# Nanobody variants against the Ig-like V-type domain of mouse pregnancy-specific glycoprotein 22

Target sequence: PVPPHAAEGERVLLQVHNLPEDVQTFLWYKGVYSTQSFKITEYSIVTESLINGYAHSGREILFINGSLLLQDVTEKDSGFYTLVTIDSNVKVETAHVQVNV

Starting nanobody, numbered sequentially along the chain: EVQLVESGGRLVRTGGSLRLSCAASGFTFSKHQMGWFRQAPGKEREVVAAITGRDSVTWHADFVKGRFTISRDNAKNTVYLQMNSLKPEDTAVYYCAALIELRPRYYKTYWGQGTQVTVSS

Co-folded model of the target and the binder:
């Protein structure tokens, strides 16, 4: 489920549900591709650290549960966001979330 | 040096209420995300709730929905967990956590030592 519409200047929470208990890394990307230039942020449970990527605008906050909060959204924030998770068996899962501003 | 000190854990009966506190020092508290985790014997540590710094936006795990509430008091450098309608399965050590910026674009999670909550029938 995604918000059907958000007004400019509001906050949008991209919630993560049903994460495997053995997830070791969360990565969020702007768009449908998971390349380094589109990375917003990542969190490693193994190192217990967060690294913001080059696509990080300064308006994104990653909750330690993997959910991504977008602050002060504008129409330019509309589109898909991609969550990539990697578990302890190096199994990669991908989910796409659509945001409408 | 970062310090997180939990308090308030104790034995309570099923249906009871308890408020946990976590006093923080060694970093700019108001700008950093805080969270509560718990760990029952033989289980992995799991996130219970989280709260952002400046905007105080909260998130709570589904298994505590409607029963637990995270909050913070930035003037006192303290994060709280109000726990209502406690059940035996809430028995665990509860840990305070902070996500702290160490350098540009790099954050690390710090943990308290934990406080024991025991819910009896």
């Amino acid at each position: 489920p995604v918000p059907p519409h958000a007004a400019e200047g509001e906050r949008v929470l991209l919630q993560v549900h049903n994460l495997p208990e053995d997830v070791q890394t969360f990565l969020w990307y702007k768009g449908v591709y998971s390349t380094q230039s589109f990375k917003i942020t990542e969190y490693s449970i193994v190192t217990e650290s967060l690294i913001n990527g080059y696509a990080h605008s300064g308006r994104e906050i990653l909750f330690i549960n993997g959910s991504l909060l977008l602050q002060d959204v504008t129409e330019k924030d509309s589109g898909f966001y991609t969550l990539v998770t990697i578990d302890s068996n190096v199994k990669v899962e991908t989910a796409h979330v659509q945001v409408n501003v | 040096e970062v310090q997180l000190v939990e308090s308030g854990g104790r034995l309570v009966r099923t249906g009871g209420s308890l408020r946990l506190s976590c006093a923080a020092s060694g970093f700019t508290f108001s700008k950093h995300q805080m969270g509560w985790f718990r760990q029952a014997p033989g289980k992995e540590r799991e996130v219970v709730a989280a709260i952002t710094g400046r905007d105080s936006v909260t998130w709570h795990a589904d298994f505590v929905k409607g029963r637990f509430t995270i909050s913070r008091d930035n003037a006192k450098n303290t994060v709280y967990l109000q726990m209502n309608s406690l059940k035996p399965e809430d028995t665990a050590v509860y840990y305070c956590a902070a996500l702290i910026e160490l350098r540009p674009r790099y954050y690390k999670t710090y943990w308290g030592q934990g406080t024991q909550v025991t819910v009896s029938s």

All structures and binding effects were computed rather than measured, and may be mistaken.

## 1. Y106→T

Y106, in the binder's CDR3, lay against target S49 and I51. Swapping it for threonine decreased predicted affinity, and the starting design remained the running best. The candidate could not be placed reliably on the target, but threonine was probably too small to cover the surface that the ring had occupied.

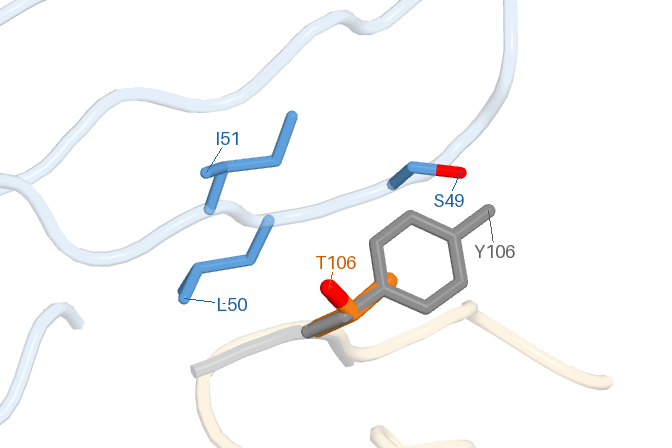
Y106→T beside target S49, L50 and I51, with the old side chain in gray, the new one in orange and target residues in blue. Only one of the repeated predictions is pictured each time, with dashes for its possible hydrogen bonds; the text follows the consensus of the predictions, so the two can differ.

## 2. T109→L

T109 in CDR3 hydrogen-bonded to target Y43 and rested against target E48, with which it also shared a backbone hydrogen bond. The leucine candidate ranked better and became the running best. L109 kept both interactions with E48 and gave up the bond to Y43. A somewhat larger nonpolar side chain may have filled this space well enough to outweigh the lost bond.

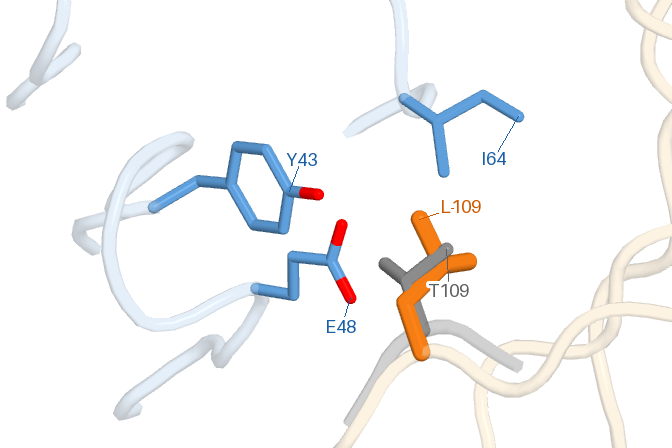
T109→L with target Y43, E48 and I64.

## 3. R105→S

R105 in CDR3 touched target N52 and Y54, and its backbone paired with that of N52. Serine left predicted affinity about the same and was not adopted. Only the backbone hydrogen bond remained, which suggested that the contacts of the long arginine side chain contributed little.

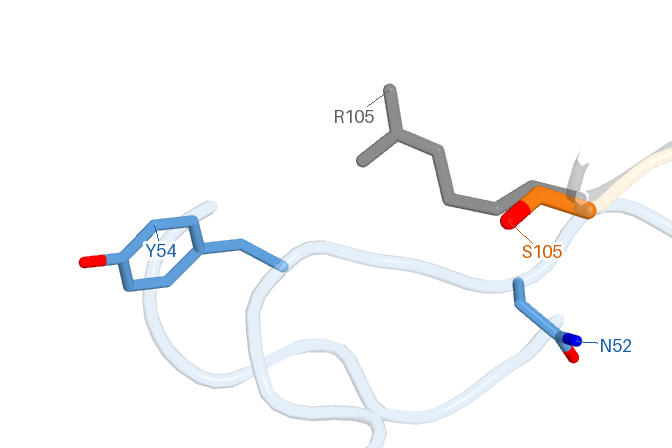
R105→S with target N52 and Y54.

## 4. W59→N

W59 in CDR2 leaned on target F63 and N65. With asparagine there, predicted affinity increased, and the swap joined L109 in the running best. N59 still touched F63 and now hydrogen-bonded to N65, while binder L99 gained contact with target L50. A small polar group was probably a better partner than a bulky indole for the amide of N65.

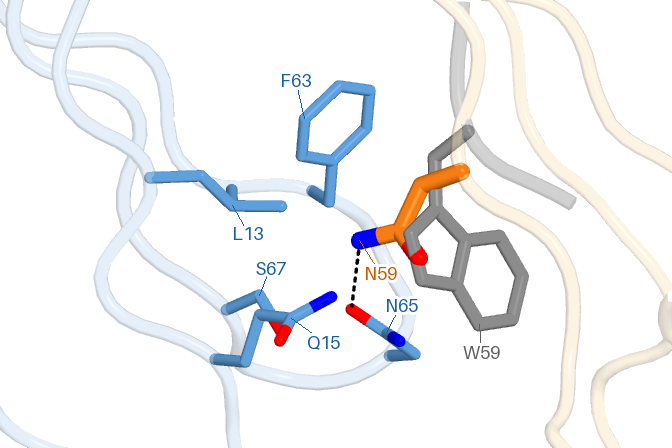
W59→N with target L13, Q15, F63, N65 and S67.

## 5. L99→D

L99 in CDR3 made nonpolar contact with target L50 and I64. The aspartate candidate came out far behind in the prediction and was dropped. No dependable model of its complex emerged. The likely cost was placing a carboxylate among aliphatic side chains, where it would lose water without gaining a polar partner.

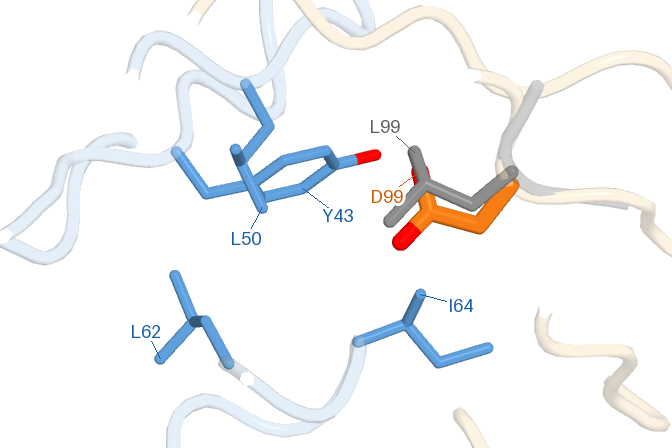
L99→D laid onto the earlier design's pose, with target Y43, L50, L62 and I64.

## 6. Q33→N

Q33 in CDR1 hydrogen-bonded to the target backbone at L62 and I64 and lay against target F63. Shortening it to asparagine sharply decreased predicted affinity, so glutamine stayed. The candidate's binding geometry was uncertain. Asparagine carries the same amide on a chain one carbon shorter, which may have left the target backbone out of reach.

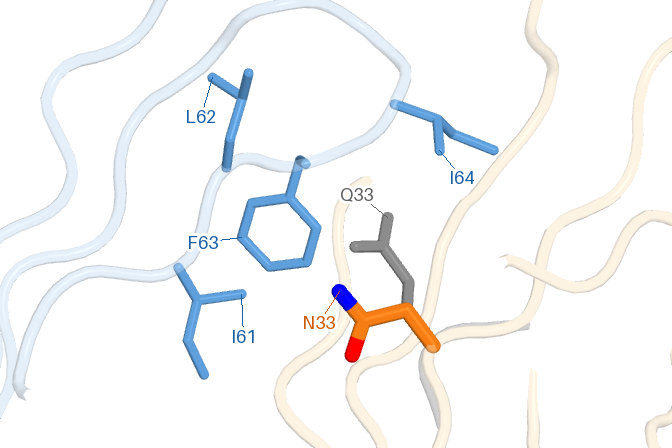
Q33→N laid onto the earlier design's pose, with target I61, L62, F63 and I64.

## 7. K108→R

K108 in CDR3 donated a hydrogen bond to the backbone of target T47. The arginine candidate ranked level with the running best, which kept its lysine. R108 only grazed target T47, E48 and S49, and binder R105 lost a hydrogen bond to the backbone of target G53. Neither lost bond appeared essential, at least with a positive charge still at position 108.

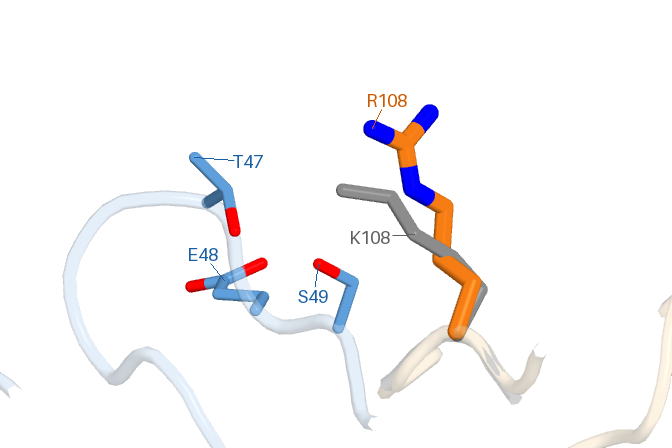
K108→R with target T47, E48 and S49.

## 8. L109→F

Binder L109 sat against target E48 and paired with its backbone. Phenylalanine ranked far worse, and leucine was retained. F109 preserved those interactions and also reached target Y43 and I64, while the bond from binder R105 to target G53 was lost. These contacts did not account for so large a decline. One possibility was that the rigid ring crowded a space that leucine had fitted comfortably.

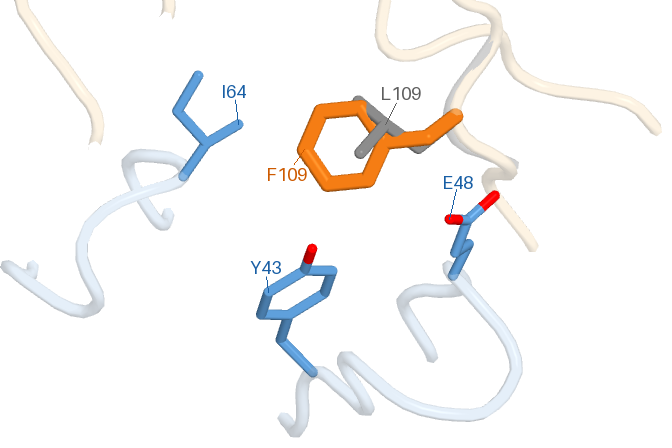
L109→F with target Y43, E48 and I64.

## 9. Q33→L

Leucine replaced the binder glutamine that touched target F63 and bonded to the backbone on either side of it. This candidate fell far behind the running best in the prediction and was set aside. Its position on the target could not be established. Leucine's side chain cannot form hydrogen bonds, and nonpolar bulk near F63 was apparently no substitute for them.

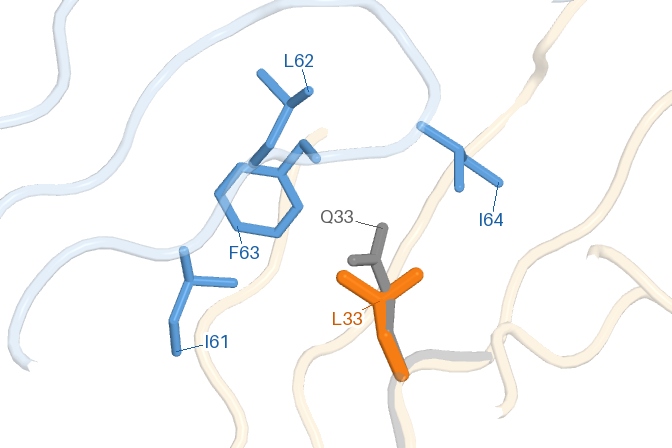
Q33→L laid onto the earlier design's pose, with target I61, L62, F63 and I64.

## 10. Y107→W

Y107 in CDR3 lay over target L50, and their backbones were hydrogen-bonded. Predicted affinity decreased with tryptophan, so the swap was not kept. W107 maintained both interactions, although binder L99 no longer touched L50. The larger ring may have fitted less well around that leucine, but the contacts gave no firm explanation.

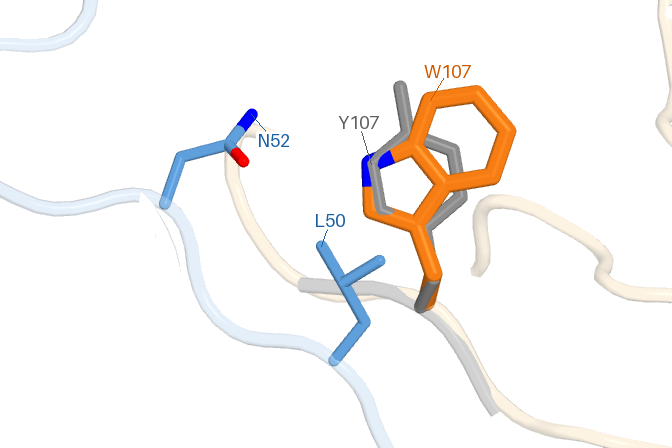
Y107→W with target L50 and N52.

## 11. Y107→R

The same binder tyrosine, which covered target L50 and paired with its backbone, was swapped for arginine. The candidate ranked worse, leaving the running best unchanged. R107 held the backbone bond but no longer nestled against L50, and a new salt bridge between binder K108 and target E48 did not compensate. Together with the tryptophan result, this suggested that L50 was best matched by a ring of about tyrosine's size.

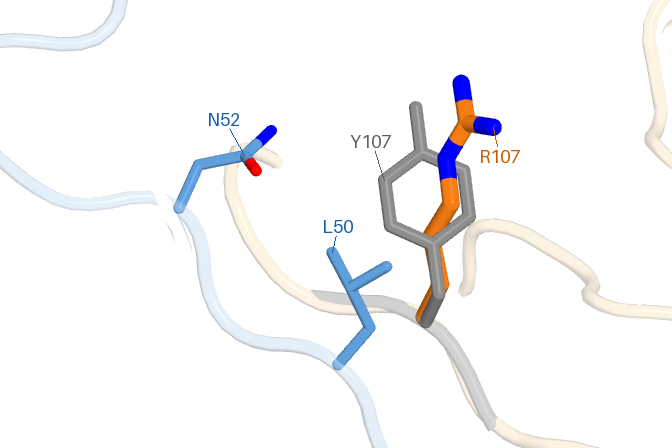
Y107→R with target L50 and N52.

## 12. Q33→Y

Tyrosine took the place of binder Q33, which contacted target F63 and the backbone of target L62 and I64. Predicted affinity was essentially unchanged, and the swap was not carried forward. Y33 lay against F63 and I64 and hydrogen-bonded to the I64 backbone. Elsewhere, target I64 gained contact with binder L109 but lost it with binder V47 and A50, and binder V57 no longer touched F63. Unlike asparagine or leucine, tyrosine combines length with a polar tip, which probably let it stand in for glutamine.

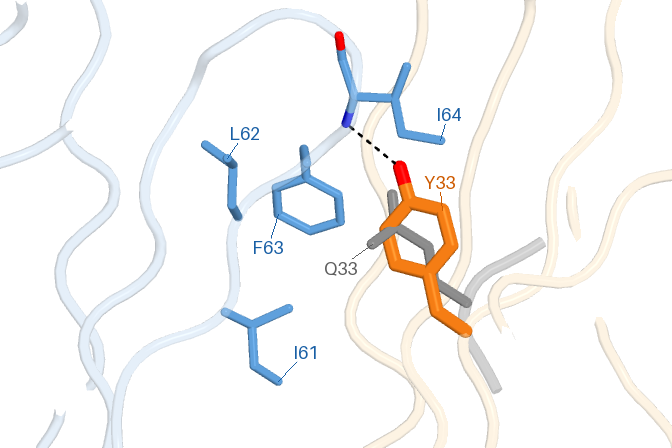
Q33→Y with target I61, L62, F63 and I64.

## 13. K108→Y

Binder K108, with its hydrogen bond to the backbone of target T47, was exchanged for tyrosine. The candidate came out behind in the prediction and was discarded. Y108 made only glancing contact with target E48 and S49. Binder Y106 also lost contact with S49, and binder R105 lost its bond to target G53. Arginine had shed the T47 and G53 bonds without penalty, so the likelier causes were the missing positive charge near E48 or the disturbance of Y106.

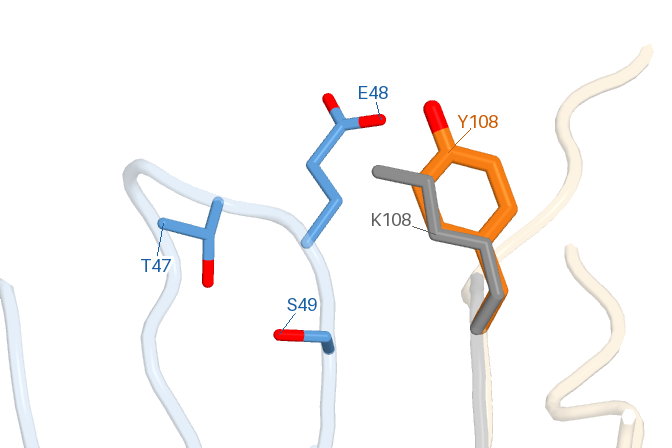
K108→Y with target T47, E48 and S49.

## 14. Q33→M

Methionine was substituted for binder Q33, removing the amide that bonded to the target backbone at L62 and I64, beside F63. A large decrease in predicted affinity followed, and Q33 was kept. The prediction gave no trustworthy arrangement of the complex. Methionine has roughly glutamine's reach but no side-chain hydrogen-bond donor, so length alone seemed insufficient.

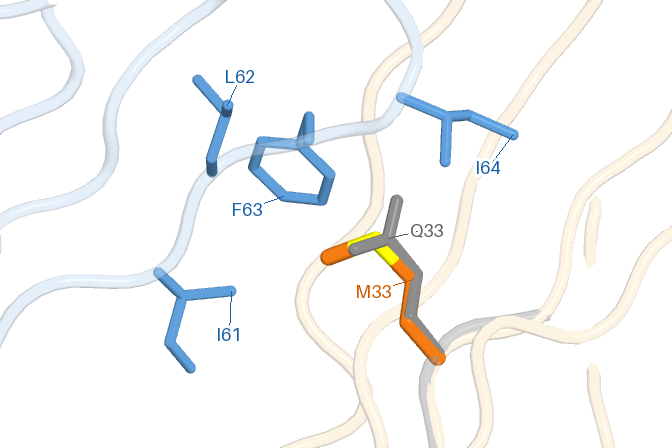
Q33→M laid onto the earlier design's pose, with target I61, L62, F63 and I64.

## 15. Y106→F

This swap removed the hydroxyl from binder Y106, which rested on target S49 and I51. The candidate ranked about the same as the running best and did not replace it. F106 touched the same residues, while binder L99 lost contact with target L50 at no evident cost. Given the decline with threonine, the ring appeared to be the useful part of the tyrosine.

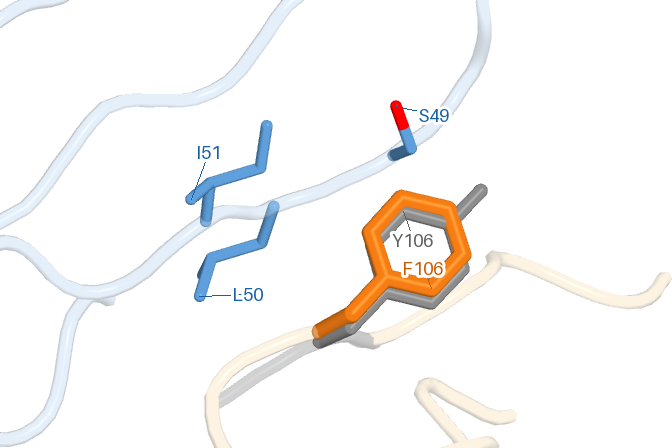
Y106→F with target S49, L50 and I51.

## 16. N59→S

Binder N59 touched target F63 and hydrogen-bonded to target N65. Serine came out even in the prediction, and asparagine stayed. S59 reproduced both interactions, supporting the inference that this position suited a small hydrogen-bonding side chain and did not specifically need an amide.

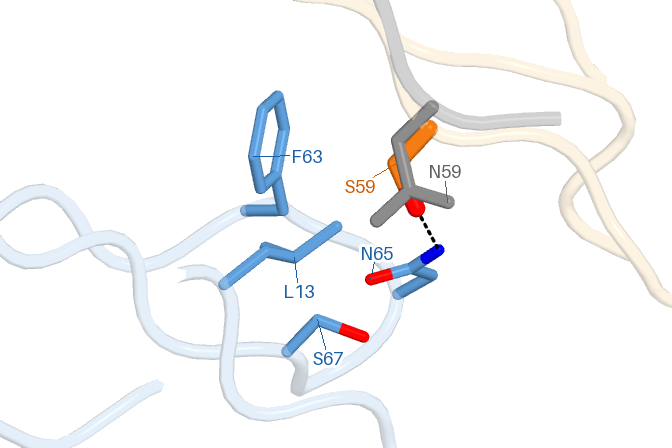
N59→S with target L13, F63, N65 and S67.

## 17. R105→T

In the running best, binder R105 lay against target N52, paired with its backbone and hydrogen-bonded to the backbone of target G53. Threonine made no appreciable difference to predicted affinity and was not adopted. Like serine, it retained only the backbone bond to N52. The position therefore seemed to act mainly through its main chain.

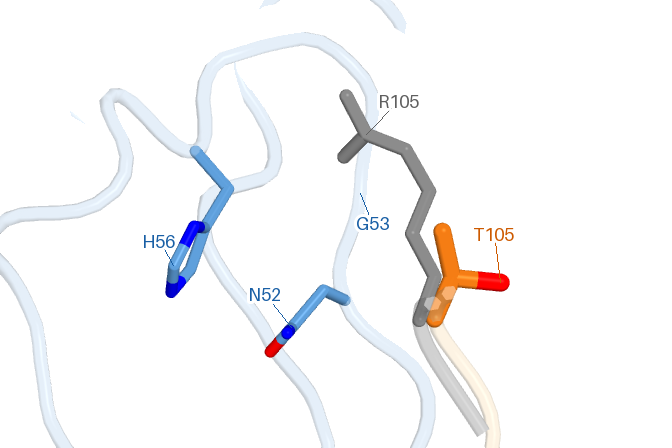
R105→T with target N52, G53 and H56.

## 18. A50→E

A50 in the binder's CDR2 sat against target F63 and I64. Glutamate increased predicted affinity, and this candidate became the running best. E50 kept both contacts and added hydrogen bonds to the target backbone at I64 and N65. Binder Q33 lost its contact with F63 and its bond to I64, and binder V47 also lost contact with I64. The carboxylate probably found partners in backbone NH groups that alanine could not engage, outweighing those losses.

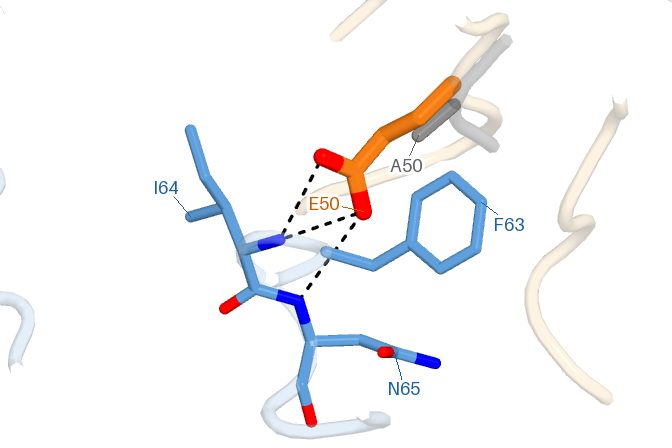
A50→E with target F63, I64 and N65.

## The final design and what the predictions favored

The best design overall carried A50→E/W59→N/T109→L and ranked far better than the start in predicted affinity.

Final sequence: EVQLVESGGRLVRTGGSLRLSCAASGFTFSKHQMGWFRQAPGKEREVVAEITGRDSVTNHADFVKGRFTISRDNAKNTVYLQMNSLKPEDTAVYYCAALIELRPRYYKLYWGQGTQVTVSS

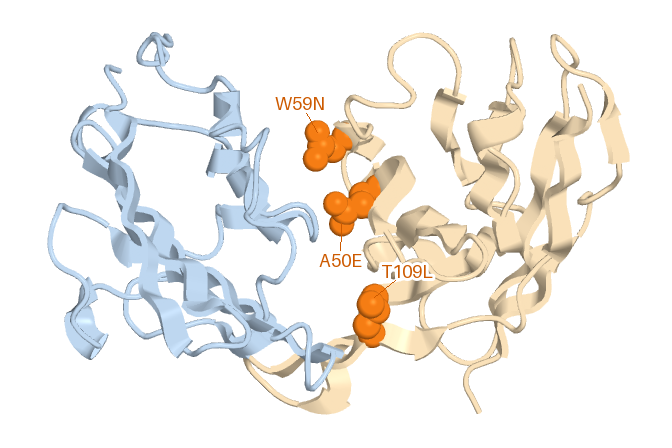
The final complex, with the target in pale blue, the binder in pale orange and side chains that differ from the start as orange spheres.

Along target residues L62 to N65, the predictions favored binder side chains that supplied hydrogen bonds around the nonpolar F63 and I64. These were glutamate at position 50, a small polar residue such as asparagine or serine at 59, and a long side chain with a hydrogen-bond donor, glutamine or tyrosine, at 33.

Along target E48 to N52, they favored a CDR3 whose backbone paired with the target through binder positions 105, 107 and 109. The preferred side chains were leucine at 99 and 109, tyrosine or phenylalanine at 106, tyrosine at 107, and lysine or arginine at 108. Position 105 accepted arginine, serine and threonine alike.

The changes most strongly disfavored in the predictions were aspartate at binder position 99, phenylalanine at 109, and a shorter or nonpolar side chain at 33. Smaller penalties came with tryptophan at 59, threonine at 106, tryptophan or arginine at 107, and tyrosine at 108. Overall, the predictions favored matching each site in size and polarity over simply adding contacts.